Engineer: An aspartate on one helix of our target, a thioredoxin family protein, takes hydrogen bonds from a loop of the starting minibinder.

The target is: MDIKILGTGCCNCLRLEVLVLEVLDELRVRGATVEKVADERTMSYFLVGDSPPGLVINGELVSAGRVPSKSEISRWITKVMGEIEHE

The starting binder is: QLRKNAGKNLSRRNTRRYYVALIKLTFHEIAEELGLPEEVFRYLEEISREEYKVEEKRRVLEEIRRRLGEFEEFLRRLERMIEEAIRIYREVMQ

The two are predicted to dock like this:
């Protein structure tokens, strides 16, 4: 599982990072890669340009321009966990 | 503020990432609540770029707390200077 947080050290980007890691901890996900990405090329690719923070899970942009709730993040991570088990 | 037992189910790399992010976020929230200037935020970012062991993170938080105390003292001194200037102005303009 690959998780990218798109944006630079803004307060909302930090909030998102904390929430993602808390969800991974609660769901006992030890194999997830978490990366902060701020390069303009990657942010343009995911169309997040002027709308940090962005949340990308296994290459899919699930949120942009806001800090999603812990429940939303948990649902997205759980969905991806189910997809991995089927593959 | 650091939570007890948080991150026990994370990899070592993600545990470190979590504590670094949590410390930065906690201090940003405190600084916003206190109305501290942007220079304090910049200092926090400089400190947070360095990798620290868990025990070193407590020392960093204590140093930040001391620097906030120094900044608060500067603001109190400025406030006293303004109050004195107002008092002098009132005496002159009577």
């Amino acid at each position: 599982m690959d998780i990218k947080i798109l944006g630079t050290g803004c307060c909302n980007c930090l909030r998102l990072e904390v929430l993602v890691l808390e969800v991974l901890d609660e769901l006992r996900v030890r194999g997830a890669t978490v990366e902060k990405v701020a390069d303009e090329r990657t942010m343009s690719y995911f169309l997040v340009g002027d709308s940090p923070p962005g949340l990308v899970i296994n290459g899919e942009l699930v949120s942009a321009g806001r800090v999603p709730s812990k429940s939303e993040i948990s649902r997205w991570i759980t969905k991806v966990m189910g997809e991995i088990e089927h593959e | 503020q650091l939570r007890k037992n948080a991150g026990k189910n994370l990899s070592r790399r993600n545990t470190r990432r979590y504590y670094v992010a949590l410390i930065k976020l906690t201090f940003h929230e405190i600084a916003e609540e206190l109305g501290l200037p942007e220079e304090v935020f910049r200092y926090l970012e400089e400190i947070s770029r360095e990798e620290y062991k868990v025990e070193e993170k407590r020392r960093v938080l204590e140093e930040i707390r001391r620097r906030l105390g120094e900044f608060e003292e500067f603001l109190r001194r400025l406030e006293r200077m303004i109050e004195e200037a107002i008092r002098i102005y009132r005496e002159v303009m009577q």

Analyst: That is target Asp25. Beyond the loop, the binder's first helix lies along target Leu21, Val18, Leu14 and Cys11. All structures and binding outcomes here are computed, not measured.

Engineer: How do the binder edits Lys8His, Ser11Trp and Leu25Phe rate together?

Analyst: Very harmful, the predictions say. Binder Leu25 sat against target Leu14, Arg15 and Val18, while both loop residues grazed target Arg30. The variant cannot be placed reliably, so the cause is unclear.

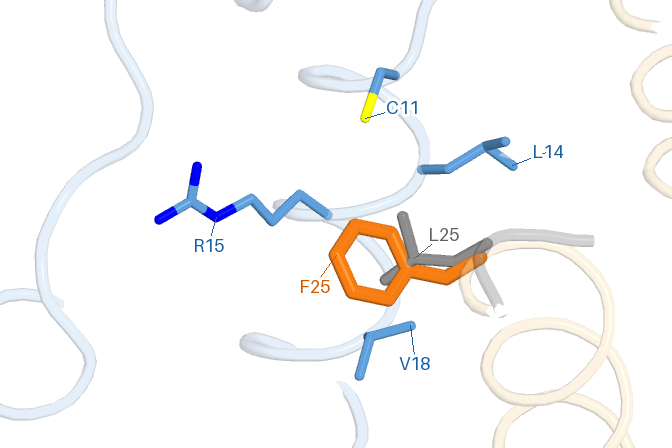
Leu25Phe, old side chain gray and new orange, with target Cys11, Leu14, Arg15 and Val18 in blue. Throughout, dashed lines are the polar contacts of just the one model drawn; the discussion ignores those that don't recur across predictions.

Engineer: With His28Phe, Ser48Ala and Leu61Tyr, is binding tightened or loosened?

Analyst: Greatly tightened, as modelled, making this the baseline. On the first helix, Phe28 keeps histidine's contact with target Cys11 and adds Leu14. Ala48 brushes the target and Tyr61 stays clear. A nonpolar ring plausibly suits this patch, though no edit is isolated.

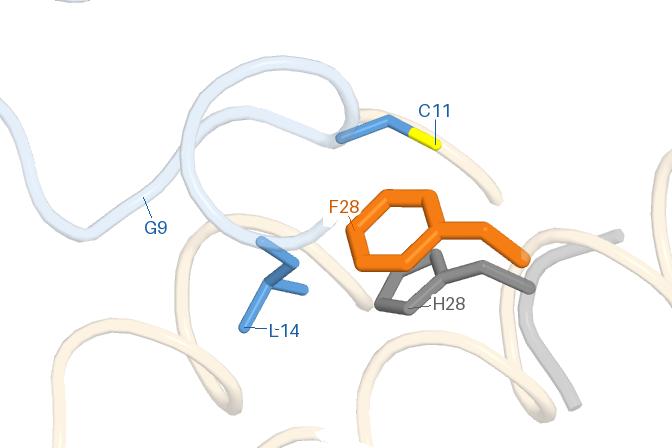
His28Phe with target Gly9, Cys11 and Leu14.

Engineer: Would a Gly7His, Asn14Thr and Leu22Trp variant lose grip?

Analyst: Yes, its predicted grip loosens sharply. Gly7's backbone hydrogen-bonded to target Asp25, Asn14 bonded to target Ala32's backbone, and Leu22 met target Val18. No dependable complex emerges to show which change matters.

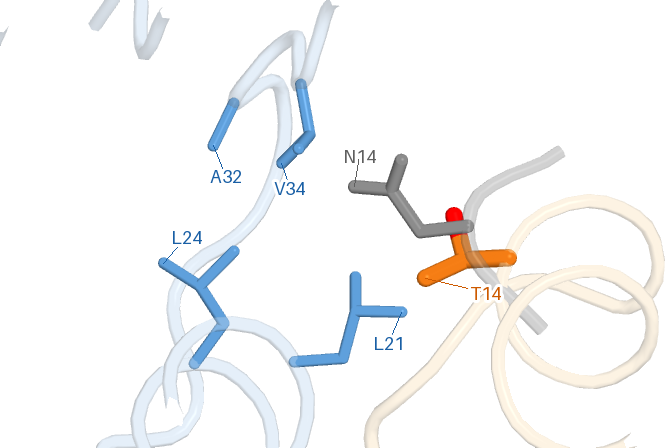
Asn14Thr with target Leu21, Leu24, Ala32 and Val34.

Engineer: Ser11Asn with Glu45Gln: keep or toss?

Analyst: Toss; computed binding is far worse. Asn11 gains a hydrogen bond to target Arg30's backbone, but binder Leu10 loses its own bond to Arg30. On the second helix, Gln45 drops glutamate's contact with target Gly9. The losses may outweigh the gain.

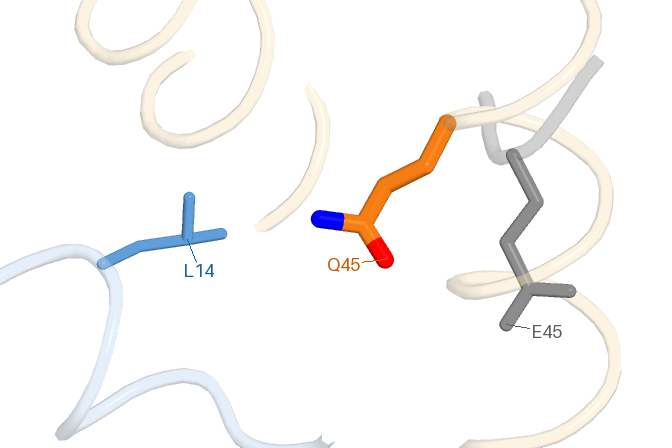
Glu45Gln with target Leu14, the old binder laid onto the new pose.

Engineer: Are Ser11Met, Leu22Phe and Leu25Phe expected to increase affinity?

Analyst: No; a large decrease is expected. The binder's leucines covered target Val18, Leu14 and Arg15. Rings might crowd that surface, but the variant's placement is too uncertain to tell.

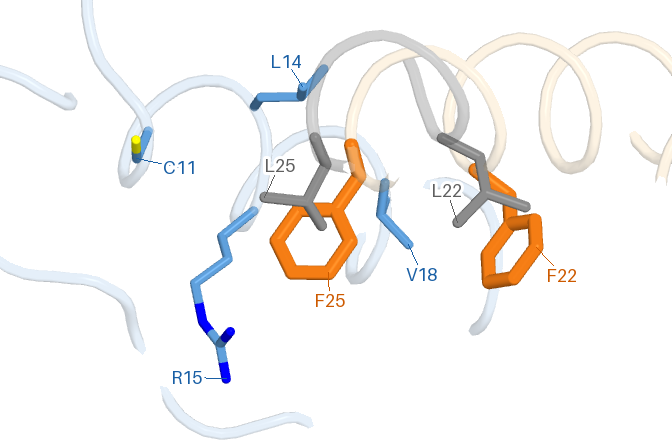
Leu25Phe and Leu22Phe with target Cys11, Leu14, Arg15 and Val18.

Engineer: Does Leu22Lys with Phe28Leu raise binding?

Analyst: It doesn't; it lowers predicted binding steeply. Lys22 still meets target Val18, but Leu28 no longer reaches target Leu14, and binder Arg17 loses its salt bridge to target Glu17. The smaller side chain or the charge on a nonpolar patch could be responsible.

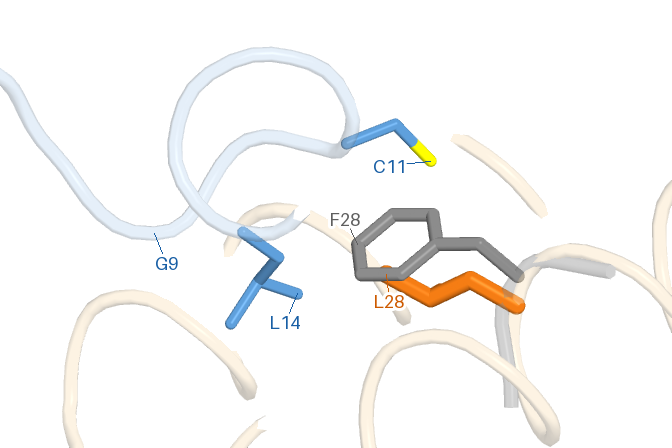
Phe28Leu with target Gly9, Cys11 and Leu14.

Engineer: Rate Ser11Gly, Leu25Phe and Glu32Gln.

Analyst: Very harmful to modelled binding. Gly11 still grazes target Arg30 and Phe25 adds target Cys11, but neutral Gln32 gives up the salt bridge to target Arg15. That loss, the ring's bulk or a floppier loop may explain it.

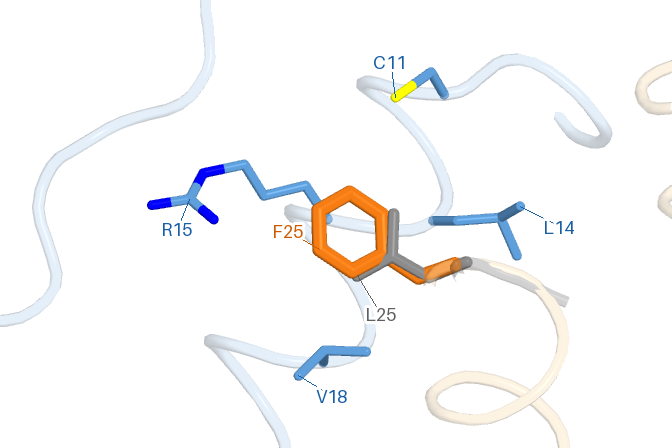
Leu25Phe with target Cys11, Leu14, Arg15 and Val18.

Engineer: Do Asn9Glu and Tyr18Asn tighten or loosen binding?

Analyst: They loosen it severely in the prediction, leaving no trustworthy arrangement. Asn9 hydrogen-bonded to target Asp25, which glutamate could repel. Tyr18 covered target Leu21 and Glu22, probably too much surface for asparagine.

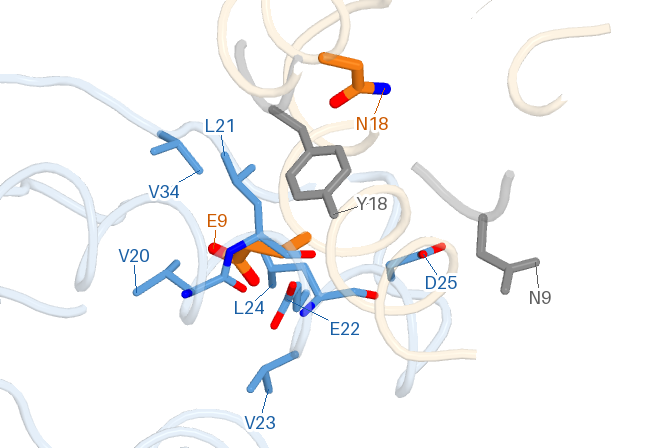
Asn9Glu and Tyr18Asn, laid onto the earlier pose, with target residues including Leu21, Glu22 and Asp25.

Engineer: Would Leu10Glu, Leu25Ile and Glu32Gln cost the binder grip?

Analyst: Yes, a heavy loss is predicted. Leu10 rested against target Leu24 and Asp25, an unlikely home for an acid. Ile25 reshapes a side chain facing target Leu14, and Gln32 removes the charge paired with target Arg15. The new contacts are unresolved.

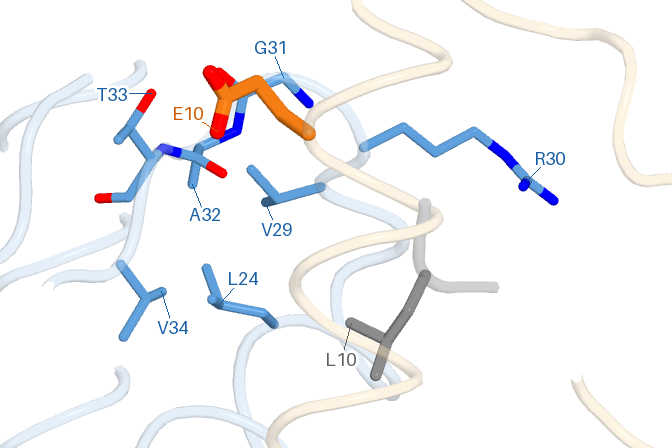
Leu10Glu, laid onto the earlier pose, with target residues including Leu24, Val29 and Arg30.

Engineer: Keep or toss Gly7Asn, Asn14Thr and Lys24Tyr?

Analyst: Toss; expected binding falls sharply, with no reliable docking. Binder Lys24 lay against target Leu14, near the like charge of target Lys36. Any relief from removing that charge fails to rescue the variant, perhaps because the bonds from binder positions 7 and 14 are disturbed.

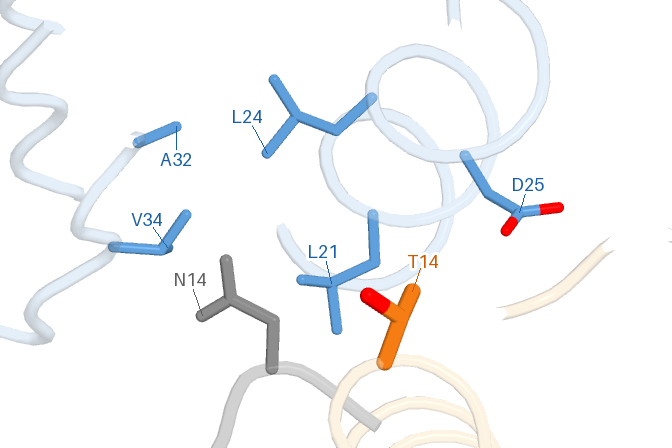
Asn14Thr with target Leu21, Leu24, Asp25, Ala32 and Val34.

Engineer: Should Gly7Tyr with Asn9Glu increase affinity?

Analyst: No; a large decrease is expected. Both original loop residues bonded to target Asp25. Tyrosine may restrict the backbone and glutamate may repel the aspartate, though no credible pose confirms either.

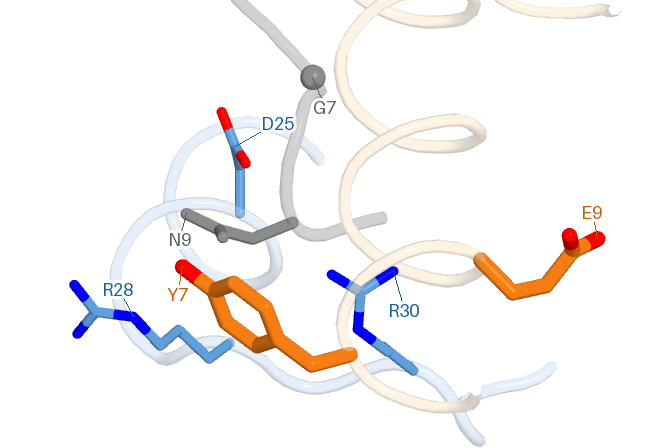
Asn9Glu and Gly7Tyr, laid onto the earlier pose, with target Asp25, Arg28 and Arg30.

Engineer: Say whether Ala6Val with Glu29Leu raises binding.

Analyst: It does in the predictions, and becomes the baseline. In the loop, Val6 settles against target Asp25, which alanine only skimmed. Leu29 brushes target Arg15, whereas Glu29 had no lasting contact in the previous baseline. Binder Tyr18 gains target Val18, while Asn9 loses a hydrogen bond to Asp25. Better packing may outweigh that loss.

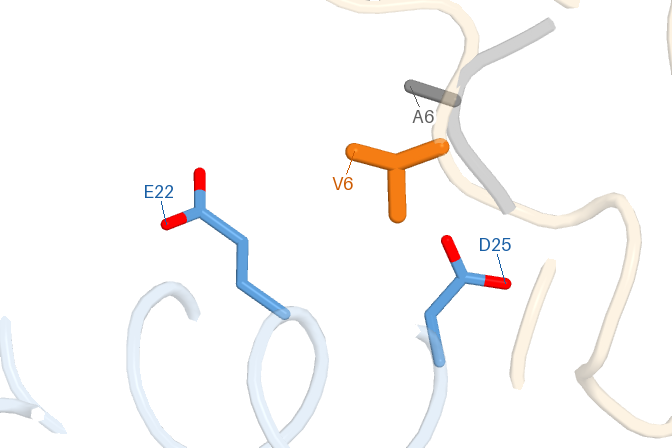
Ala6Val with target Glu22 and Asp25.

Engineer: How do Lys53Glu, Glu55Asp and Leu78Val rate?

Analyst: Neutral for predicted binding, so the baseline stays. These positions, in a later loop and the third and fourth helices, hold no stable target contact before or after.

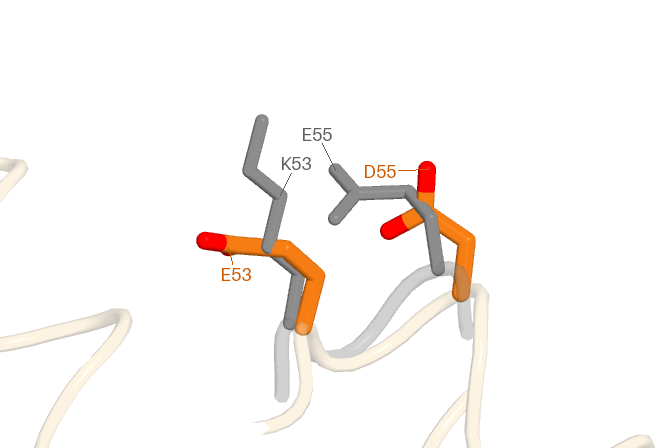
Lys53Glu and Glu55Asp, with no target residue close enough to draw.

Engineer: With Thr26His, Lys53Glu and Lys57Phe, is binding tighter or looser?

Analyst: Tighter, as computed, and this becomes the baseline. None of these positions engages the target steadily, before or after. Elsewhere, binder Arg3 gains a salt bridge to target Glu26, and binder Ala48 loses contact with target Gly9. The edited residues' contacts don't explain the improvement.

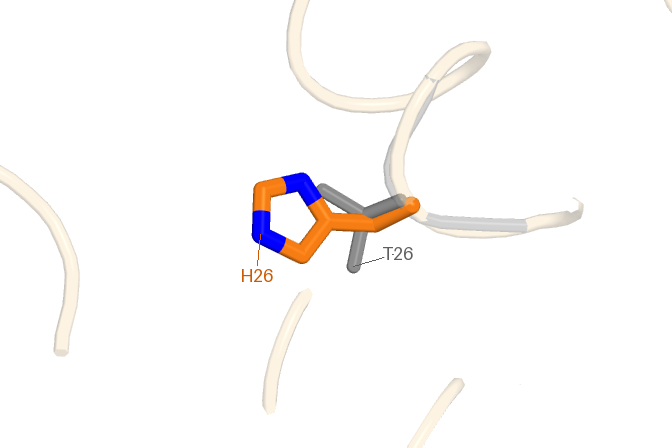
Thr26His, with no target residue close enough to draw.

Engineer: Would an Arg3Lys and Ala21Lys variant lose grip?

Analyst: Yes, its modelled grip is far weaker, and its position uncertain. Arg3 paired with target Glu26, and Ala21 sat against target Glu17. Lysine could in principle pair with either acid, so shape or room may matter more than charge.

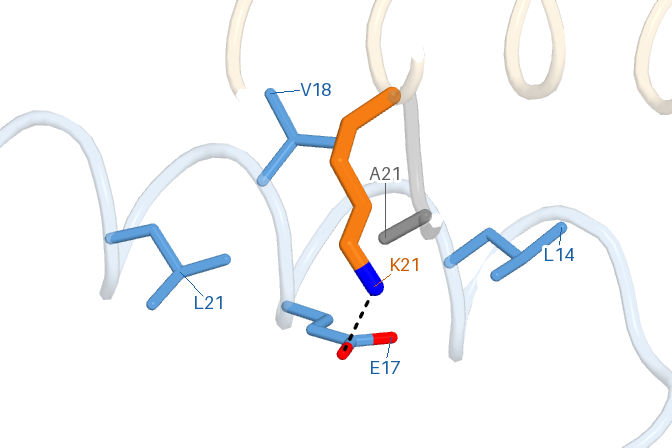
Ala21Lys with target Leu14, Glu17, Val18 and Leu21.

Engineer: Lys8Phe, Arg49Gln and Glu51Pro: keep or toss?

Analyst: Either; predicted binding is about the same, and the baseline stays. Phe8 retains lysine's hydrogen bonds to target Asp25 and Arg30, presumably because they use the backbone. Position 49 stays clear, Pro51 drops a faint contact with target Lys36, and binder Arg3 loses both its bridge to target Glu26 and its proximity to positive target Lys70.

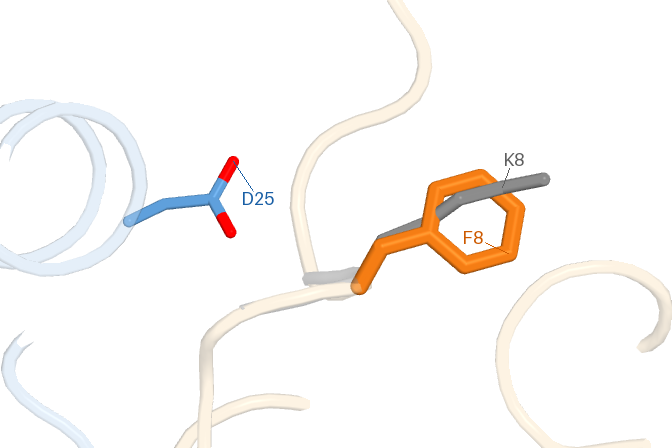
Lys8Phe with target Asp25.

Engineer: Is Leu10Ile with Asn14Gln expected to increase affinity?

Analyst: No; a decrease is expected. Gln14 preserves the contacts with target Leu21 and Ala32. Ile10 still meets target Leu24 and Asp25 but loses the backbone bond to target Arg30, possibly because branching near the backbone shifts the loop.

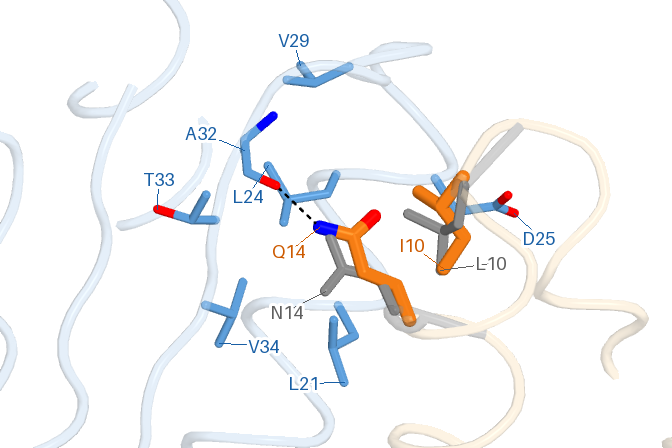
Leu10Ile and Asn14Gln with target residues including Leu21, Leu24, Asp25 and Ala32.

Engineer: Which design comes out best overall?

Analyst: The baseline carrying Ala6Val, Thr26His, His28Phe, Glu29Leu, Ser48Ala, Lys53Glu, Lys57Phe and Leu61Tyr. It is predicted to bind far better than the start, with a confidently modelled interface.

Its sequence is: QLRKNVGKNLSRRNTRRYYVALIKLHFFLIAEELGLPEEVFRYLEEIAREEYEVEEFRRVYEEIRRRLGEFEEFLRRLERMIEEAIRIYREVMQ

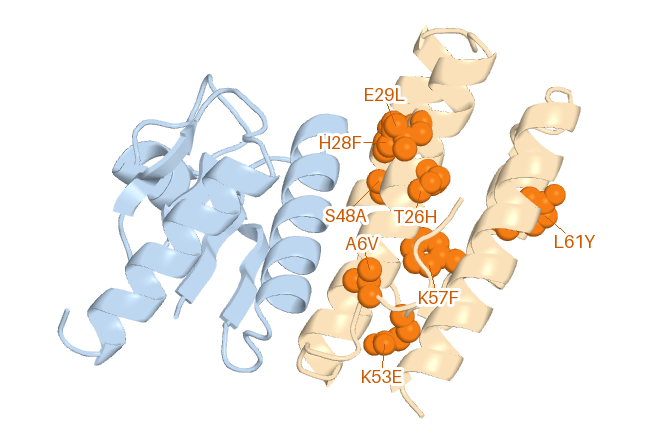
The final complex, target pale blue and binder pale orange, with side chains that differ from the start as orange spheres.

Engineer: What does this target want from a binder?

Analyst: The predictions favor a loop, binder Gly7 through Leu10, whose backbone bonds to target Asp25 and Arg30. They favor valine at 6, glycine at 7, asparagine at 9 and leucine at 10, while 8 tolerates a ring.

Along the binder's first helix, they favor Asn14 and Arg17 bonding to the target's backbone, a small Ala21, and Tyr18, Leu22, Leu25 and Phe28 covering the nonpolar strip from target Leu21 to Cys11. Binder Arg17 and Glu32 supply opposite charges for target Glu17 and Arg15.

They disfavor variants with acids at binder positions 9 or 10, replacements for Gly7 or Ser11, rings at 22 or 25, or a neutral residue at 32. Since every variant combines edits, those preferences remain inferences.